# Changes to a minibinder against a Sphingobium indicum HipA-like protein

Target, the HipA-like C-terminal domain-containing protein of Sphingobium indicum (possibly one domain of it): MPQEDFCQALGVPSAQKYQSHGGPGAVTILKLLGSSDNPLEDQAAFLKSQIIFWLIGATDGHAKNFSIFLRPGGRFGMTPFYDVLSAQPAFDARQIPNNKYQLAMSVGNSRKYQILNLSGRHFVETAKEAGLGPTLIDKVLRDVIQMAAKAPEQALFMIPDRLATAPHTSIMNAMEVRLRSLELGLAEI

Starting minibinder, 63 residues: DDKDDELKKFRKEIEELYDKAEKKAKEKAKDKGDDDKLKKAKKKINEKVNAQAYILAFQEFLS

This is the structural model for those sequences.
């Protein structure tokens, strides 16, 4: 099935793949997904991805990391996520200054990038700005909260026994802290 | 049960990701002959594998 990333879908040059360099942000992408074959499903999946990236410290989730399936008649739908890395272990090792530990796409009415300055409120604000309804926003947050409670155990199961799990511990500890802040977002819906 | 089968599929996917990346790292270290470079590359691969396991864990609940 033919695919293109969100830079291709929005006619944005690859040199502008980062929002900070003029590329697509989360609001623009959420609005585009409102025209997909399954807009509620695709908008939920994209919003969940941004929250998940924040929870695990994934900093390179720019517009070229997301793709759509192209269908006849100009129709489209989101692909599964790909090519995700976490910077949390590097941050824990003091290799990334606080003010450089950023998401690739800003969230919130004040357009915040810094992972340490975000909360659930900022993702709710972005979703509202993109026109998502409160039922969908509530489902997204609750699904991520439920998944985050189980994700460390499941991820540990997937990691081969022969590999060190210090990066897993780094991600788990950070996610535990951020999850409490995400839960506060439910009050902002 | 179906969730156990899906987690086993993800575990296999993670092992394949590691094995592919390790093979590339060994080829680069062989060209340079530097065991310390291989150890540093394996540490970075391990970090990538751990992060990907979290993405797959979250994707189980998205499907």
């Amino acid at each position: 099935m033919p695919q293109e990333d969100f830079c291709q879908a929005l006619g944005v040059p690859s040199a502008q793949k980062y929002q900070s360099h003029g590329g697509p942000g989360a609001v623009t992408i959420l609005k585009l997904l409102g025209s997909s074959d399954n807009p509620l499903e695709d908008q939920a999946a994209f919003l969940k991805s941004q929250i998940i990236f924040w929870l695990i410290g994934a900093t390179d989730g720019h517009a070229k990391n997301f793709s759509i399936f192209l269908r006849p008649g100009g129709r489209f739908g989101m692909t599964p996520f790909y090519d995700v890395l976490s910077a949390q272990p590097a941050f824990d090792a003091r290799q990334i200054p606080n003010n450089k530990y950023q998401l690739a796409m800003s969230v919130g009415n004040s357009r915040k990038y810094q992972i340490l300055n975000l909360s659930g409120r900022h993702f709710v604000e972005t979703a509202k700005e993109a026109g998502l309804g409160p039922t969908l926003i509530d489902k997204v947050l609750r699904d991520v909260i439920q998944m985050a409670a189980k994700a460390p155990e499941q991820a540990l199961f997937m990691i081969p026994d022969r590999l060190a799990t210090a990066p897993h511990t780094s991600i788990m500890n950070a996610m535990e802290v951020r999850l409490r802040s995400l839960e506060l977002g439910l009050a902002e819906i | 049960d179906d969730k156990d089968d899906e987690l086993k599929k993800f575990r296999k996917e993670i092992e394949e990701l590691y094995d592919k990346a390790e093979k590339k790292a060994k080829e680069k270290a062989k060209d340079k002959g530097d065991d310390d470079k291989l150890k540093k590359a394996k540490k970075k691969i391990n970090e990538k594998v751990n992060a990907q396991a979290y993405i797959l864990a979250f994707q189980e609940f998205l499907s």

The site centred on a largely hydrophobic surface between target helices, lined by Ile52, Ile56, Met147, Ala151 and Met175 and covered by binder helix 2. Binder helix 1 lay along the target stretch from Gln154 to Leu163. All structures, and all effects on binding, were computed rather than measured. Each variant was compared with the baseline, the best design up to that point.

1. With A53I, the modelled interface deteriorated sharply. Ala53, on binder helix 2, had rested against target Ala155 and Met158, whereas the isoleucine variant could not be placed reliably on the target. There was probably too little room for a larger, branched side chain.

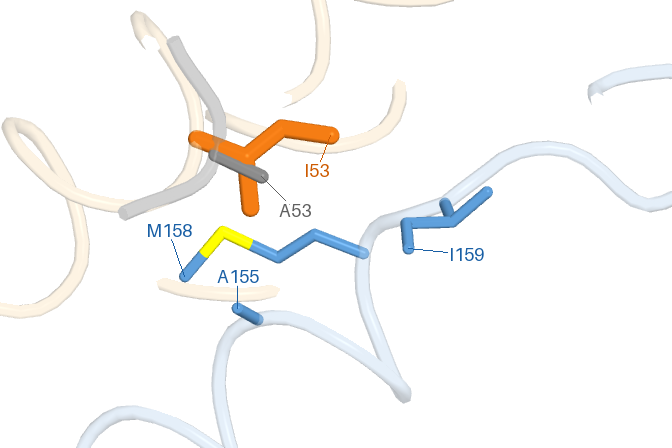
A53I near target Ala155, Met158 and Ile159, with the old side chain gray, the new one orange and target residues blue. Each close-up shows one of several predicted models, with close polar atoms joined by dashes; the text follows the consensus of the predictions, so the two can differ.

2. R11M was predicted to diminish binding. On binder helix 1, methionine kept the contacts of Arg11 with target Phe157 and Met158 but lost its salt bridge to Asp161. This suggested that a positive charge was useful near that acidic loop residue.

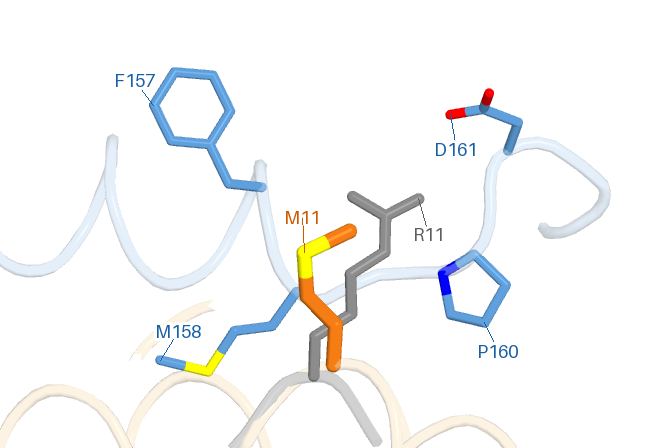
R11M beside target Phe157, Met158 and Asp161.

3. E47R+E60D left predicted binding about the same. Binder Arg47 still met target Pro89 but exchanged Pro167 for Ala90, while neither acid at binder position 60 held a steady contact. The charge reversal appeared tolerable, but the pair was not kept.

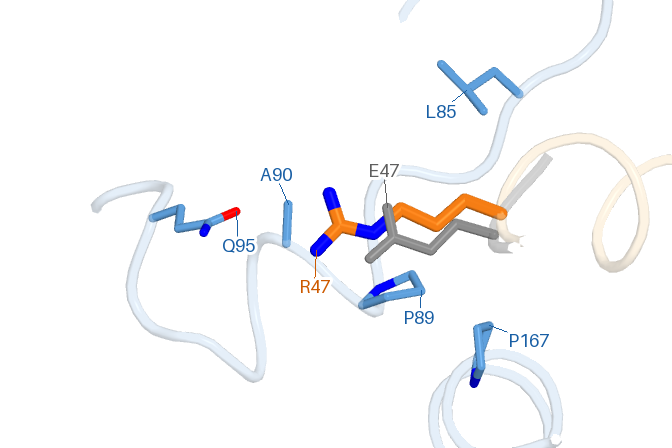
E47R with target Pro89, Ala90 and Pro167.

4. Under F10L+R11E, the modelled interface deteriorated. Both new binder residues still touched target Met158, but Glu11 lacked arginine's contact with target Phe157 and its salt bridge to Asp161. Repulsion between the two acids was a plausible cause, although the share of F10L could not be separated.

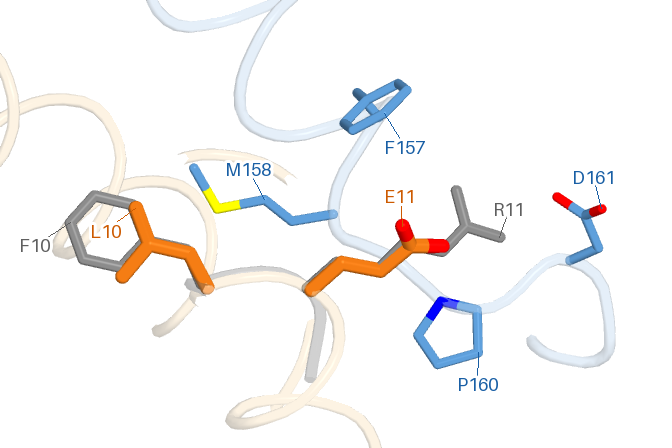
F10L+R11E near target Phe157, Met158 and Asp161.

5. N46S+F58W diminished predicted binding. Binder Ser46 preserved the contact with target Leu163 and the hydrogen bond to the Ala164 backbone. Binder Trp58 retained phenylalanine's hydrophobic partners and also reached target Leu55. The contacts did not explain the decline, and neither change could be blamed alone.

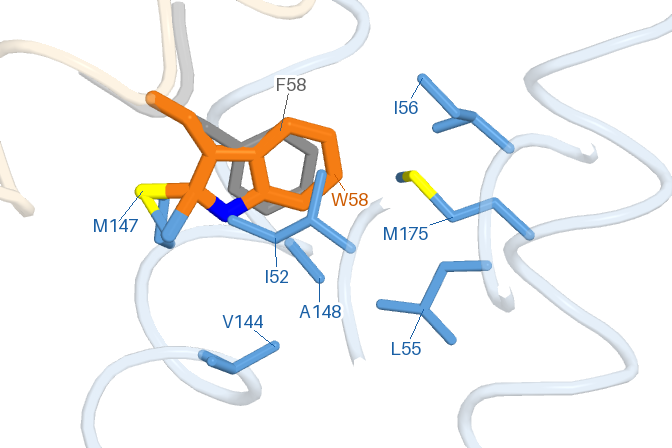
F58W among target Ile52, Leu55, Met147 and Met175.

6. L62F made little difference to the modelled interface. Near the end of binder helix 2, phenylalanine added target Ala45 and Ile52 to leucine's partners, Lys48 and Phe81. Elsewhere, binder Ile14 lost target Pro160 and binder Tyr54 lost target Ile56, perhaps offsetting the gain. Leucine stayed.

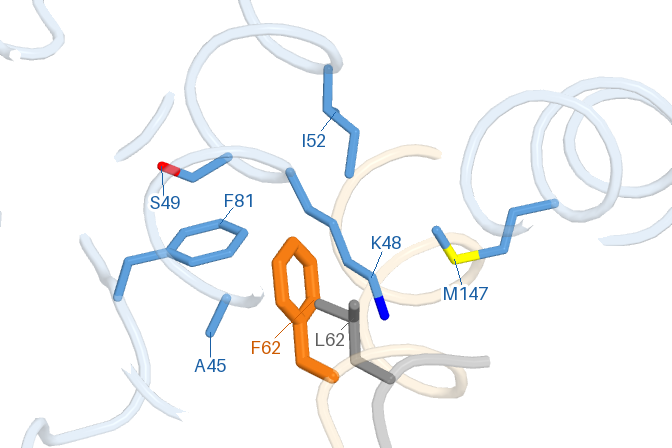
L62F with target Ala45, Lys48, Ile52 and Phe81.

7. F58V was predicted to diminish binding. Binder Phe58 had occupied a pocket formed by target Ile52, Met147, Ala148, Ala151 and Met175. Valine reached only Ile52 and Met147, so it was probably too short to fill the space.

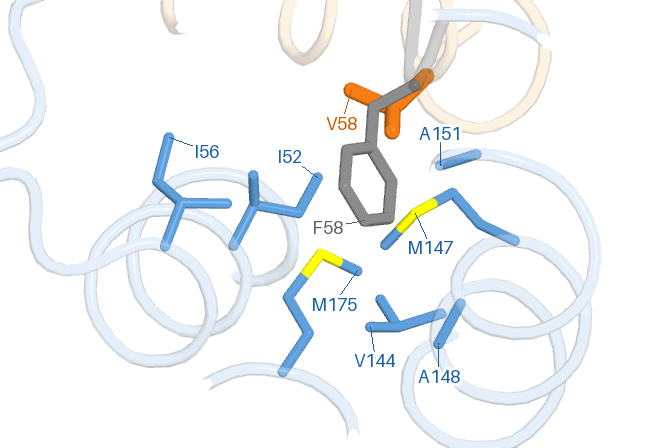
F58V among target Ile52, Met147, Ala148, Ala151 and Met175.

8. With E15M+F61S, predicted binding held steady. Binder Met15 lay against target Pro160 as glutamate had, and binder Ser61 still touched target Met147 despite losing the ring. Neither original side chain seemed essential, and the starting design remained the baseline.

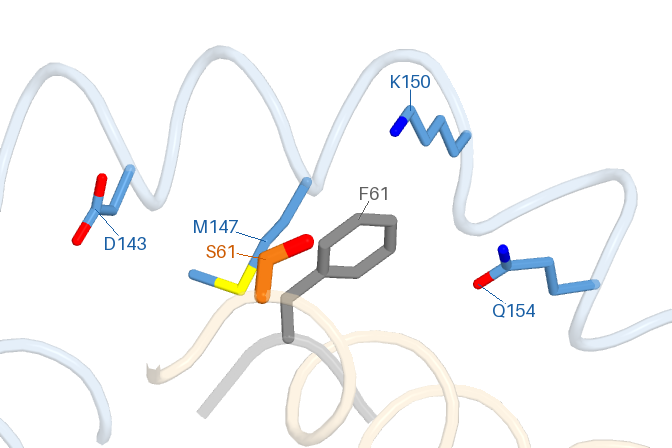
F61S near target Asp143, Met147 and Lys150.

9. With A51S+F58L, the modelled interface improved. Binder Ser51 stayed against target Leu85 and added a hydrogen bond to the Ser86 backbone, which alanine's methyl group could not make. Binder Leu58 reached the same pocket residues as phenylalanine, including those valine had missed. The new bond, a better pocket fit or both may have outweighed losses elsewhere, such as the contact of binder Leu62 with target Phe81. Both changes entered the baseline.

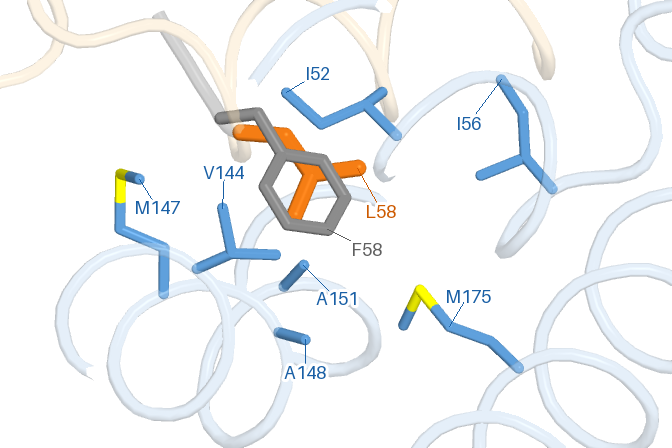
F58L among target Ile52, Met147, Ala148, Ala151 and Met175.

10. N46M diminished predicted binding. Binder Asn46 had sat against target Leu163 and Pro167 while hydrogen bonding to the Ala164 backbone. Methionine gave up all of these for a contact with target Thr165. This loop seemed to suit a short polar side chain able to bond to its backbone, although the N46S+F58W result showed that keeping the bond was no guarantee.

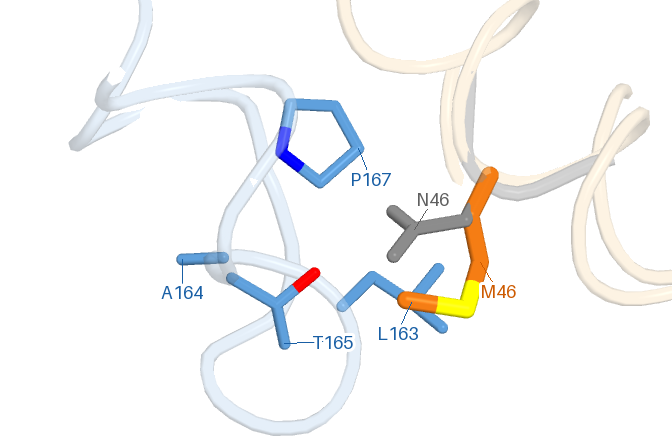
N46M beside target Leu163, Ala164, Thr165 and Pro167.

11. N50T was predicted to boost binding. Binder Thr50 kept asparagine's contacts with target Ile159, Pro167 and His168 but lost the hydrogen bond to the His168 backbone. Binder Glu47, Phe61 and Leu62 regained target Pro167, Met147 and Phe81, respectively, while a salt bridge from binder Glu60 to target Lys48 disappeared. Threonine's compact shape and methyl group may have suited the partly nonpolar surroundings better than an amide. The change was carried forward.

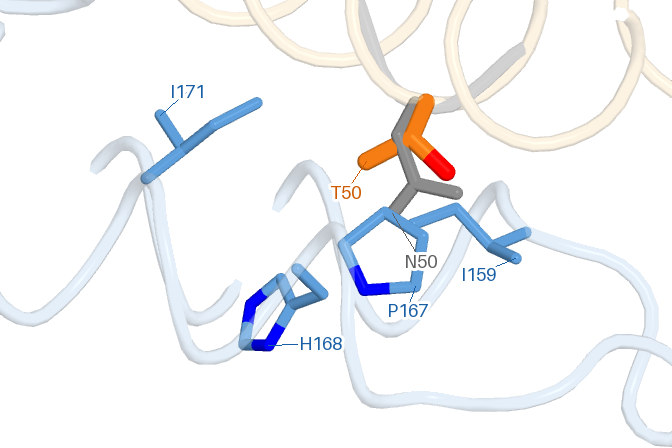
N50T with target Ile159, Pro167, His168 and Ile171.

12. After K43S+A57N, the modelled interface deteriorated. Binder Ser43 lost lysine's glancing contact with target Gln95. Binder Asn57 kept alanine's contact with target Ala151 and added a hydrogen bond to Gln154, so the contacts offered no clear explanation. Crowding or partial burial of the amide was possible, but neither change was tested alone.

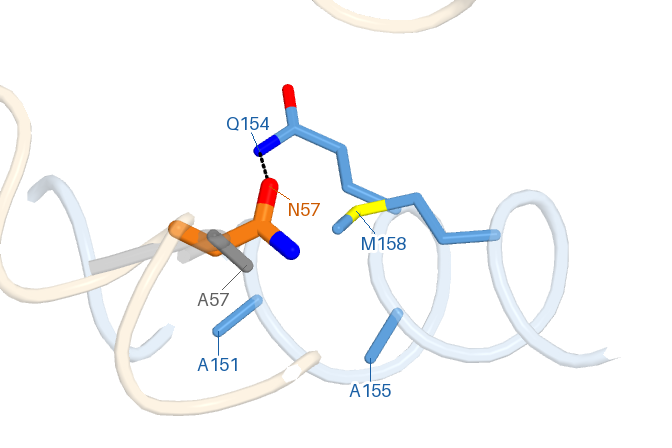
A57N near target Ala151, Gln154 and Ala155.

13. R11K+I55M left the modelled interface about as good as the baseline. Binder Lys11 retained target Phe157 and Met158 and hydrogen bonded to the Phe157 backbone. Where binder Ile55 had touched only target Val84, methionine also reached Ile52, Phe53 and Ile56. The wider contact brought no evident benefit, and the pair was set aside.

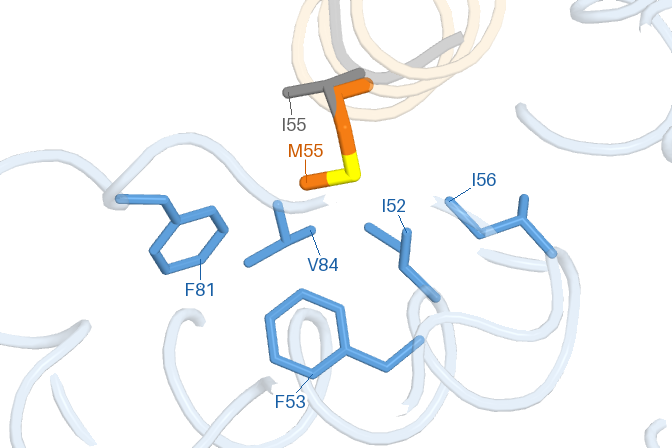
I55M among target Ile52, Phe53, Ile56 and Val84.

14. R11K alone preserved predicted binding. Lysine again kept arginine's partners and bonded to the backbone of target Phe157, although binder Lys8 lost touch with that residue. Set beside the methionine and glutamate variants, this suggested that positive charge mattered more than arginine itself. The baseline kept Arg11.

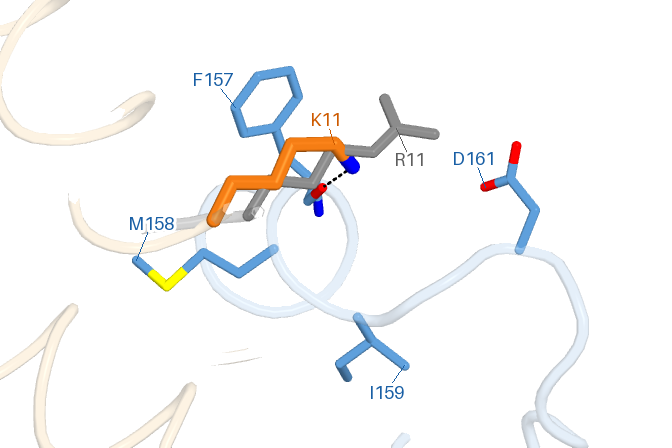
R11K beside target Phe157, Met158 and Asp161.

15. I55M alone also had little effect on predicted binding. Binder Met55 extended beyond target Val84 to Ile52, Ile56 and Phe81. The cost of ordering a flexible side chain may have cancelled the extra hydrophobic contact. Isoleucine was retained.

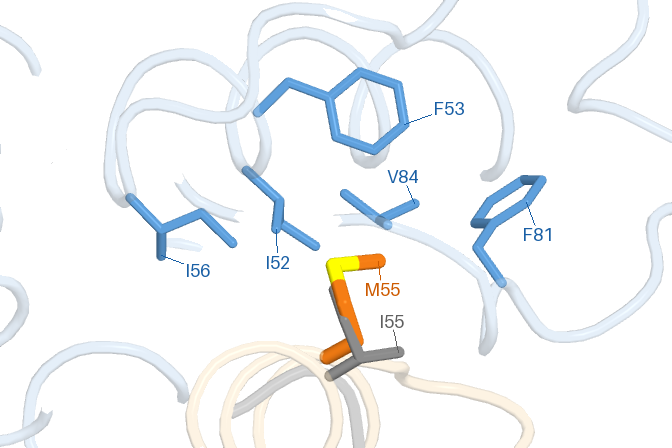
I55M with target Ile52, Ile56, Phe81 and Val84.

16. With K3E, the modelled interface neither improved nor deteriorated appreciably. Near the binder's N terminus, Lys3 had only grazed target Gln154, whereas glutamate formed a hydrogen bond to it. At the rim, where water competes for polar groups, such a bond was probably worth little. The change was not adopted.

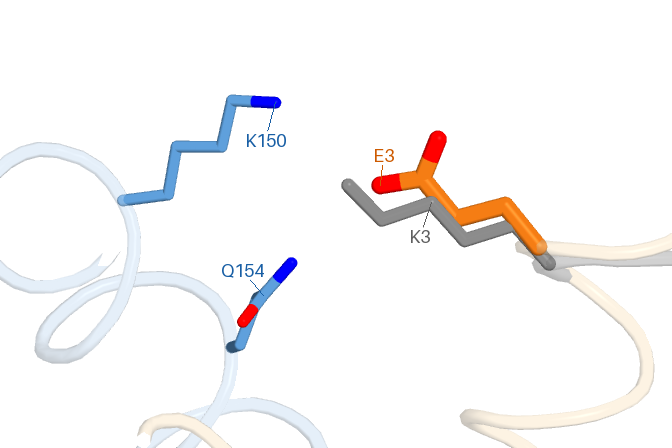
K3E near target Lys150 and Gln154.

17. E60L was neutral for predicted binding. Binder Glu60 had leaned on target Met147, while leucine merely brushed Gln154. New contacts elsewhere, including binder Val49 with target Leu163, brought no net gain. The position appeared peripheral, and glutamate stayed.

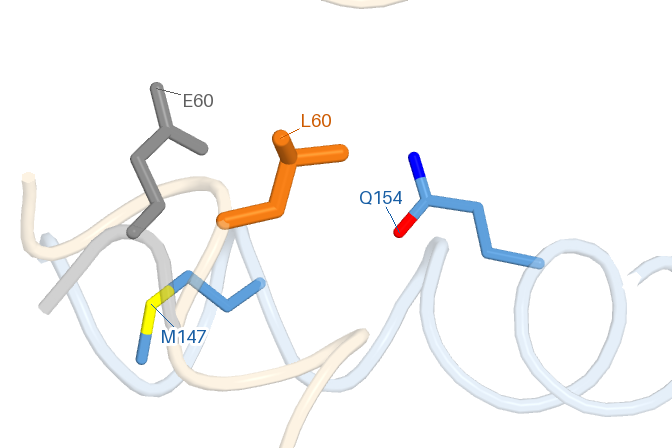
E60L beside target Met147 and Gln154.

18. E47L left predicted binding level with the baseline. Binder Leu47 kept target Pro89 and traded Pro167 for Leu85. Acidic, basic and hydrophobic residues had now all been accommodated here, suggesting little preference for charge. The change was not kept.

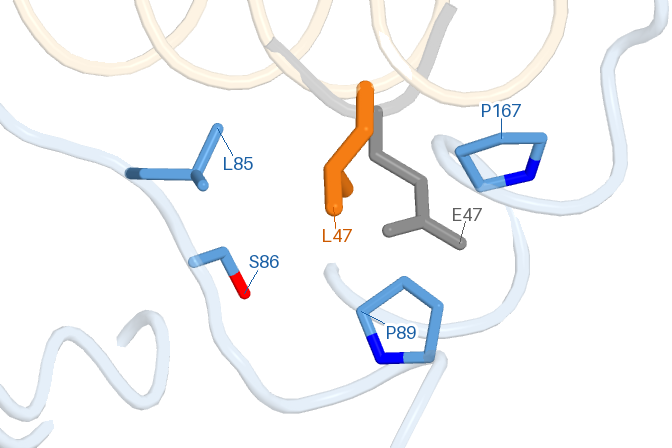
E47L with target Leu85, Pro89 and Pro167.

The best design overall was variant 11, carrying N50T+A51S+F58L. Its interface was modelled with confidence, and its predicted binding was far better than that of the starting design.

Final sequence: DDKDDELKKFRKEIEELYDKAEKKAKEKAKDKGDDDKLKKAKKKINEKVTSQAYILALQEFLS

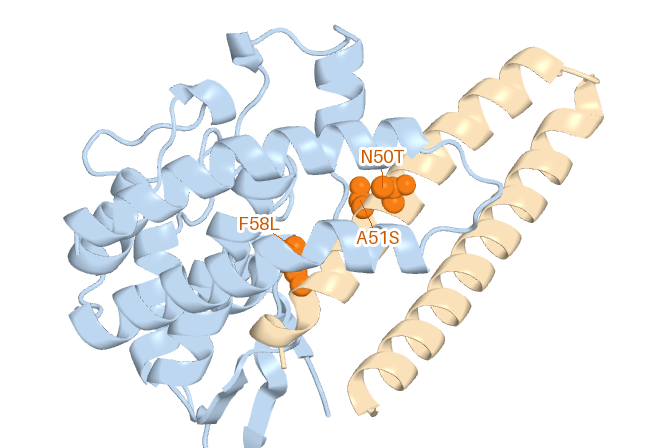
The whole final complex, with the target pale blue, the binder pale orange and the side chains changed by N50T+A51S+F58L as orange spheres.

Against this target, the predictions favored a closely fitted, mostly hydrophobic face on binder helix 2. Binder Tyr54, which was never varied, sat at its centre among target Ile56, Pro152, Ile171 and Met175 and hydrogen bonded to His168. Beside it, binder position 53 favored alanine, as possibly did 57. Position 58 suited a hydrophobic side chain with more reach than valine: the best design had leucine, while tryptophan appeared only in a pair that fared worse. Threonine was favored at 50. Short polar residues, binder Asn46 and Ser51, bonded to the target's loop backbones, although the benefit of Ser51 was never separated from that of Leu58.

On binder helix 1, the predictions favored arginine or lysine at position 11, near target Phe157 and Asp161. In the final model, binder Phe10 and Ile14 covered target Met158, and binder Glu15 and Asp19 paired with target Arg162. The changes to avoid were branched bulk at binder position 53, a short side chain at 58, a long nonpolar one at 46 and loss of positive charge at 11. Extra contacts at 3, 55 and 62 did not by themselves boost predicted binding.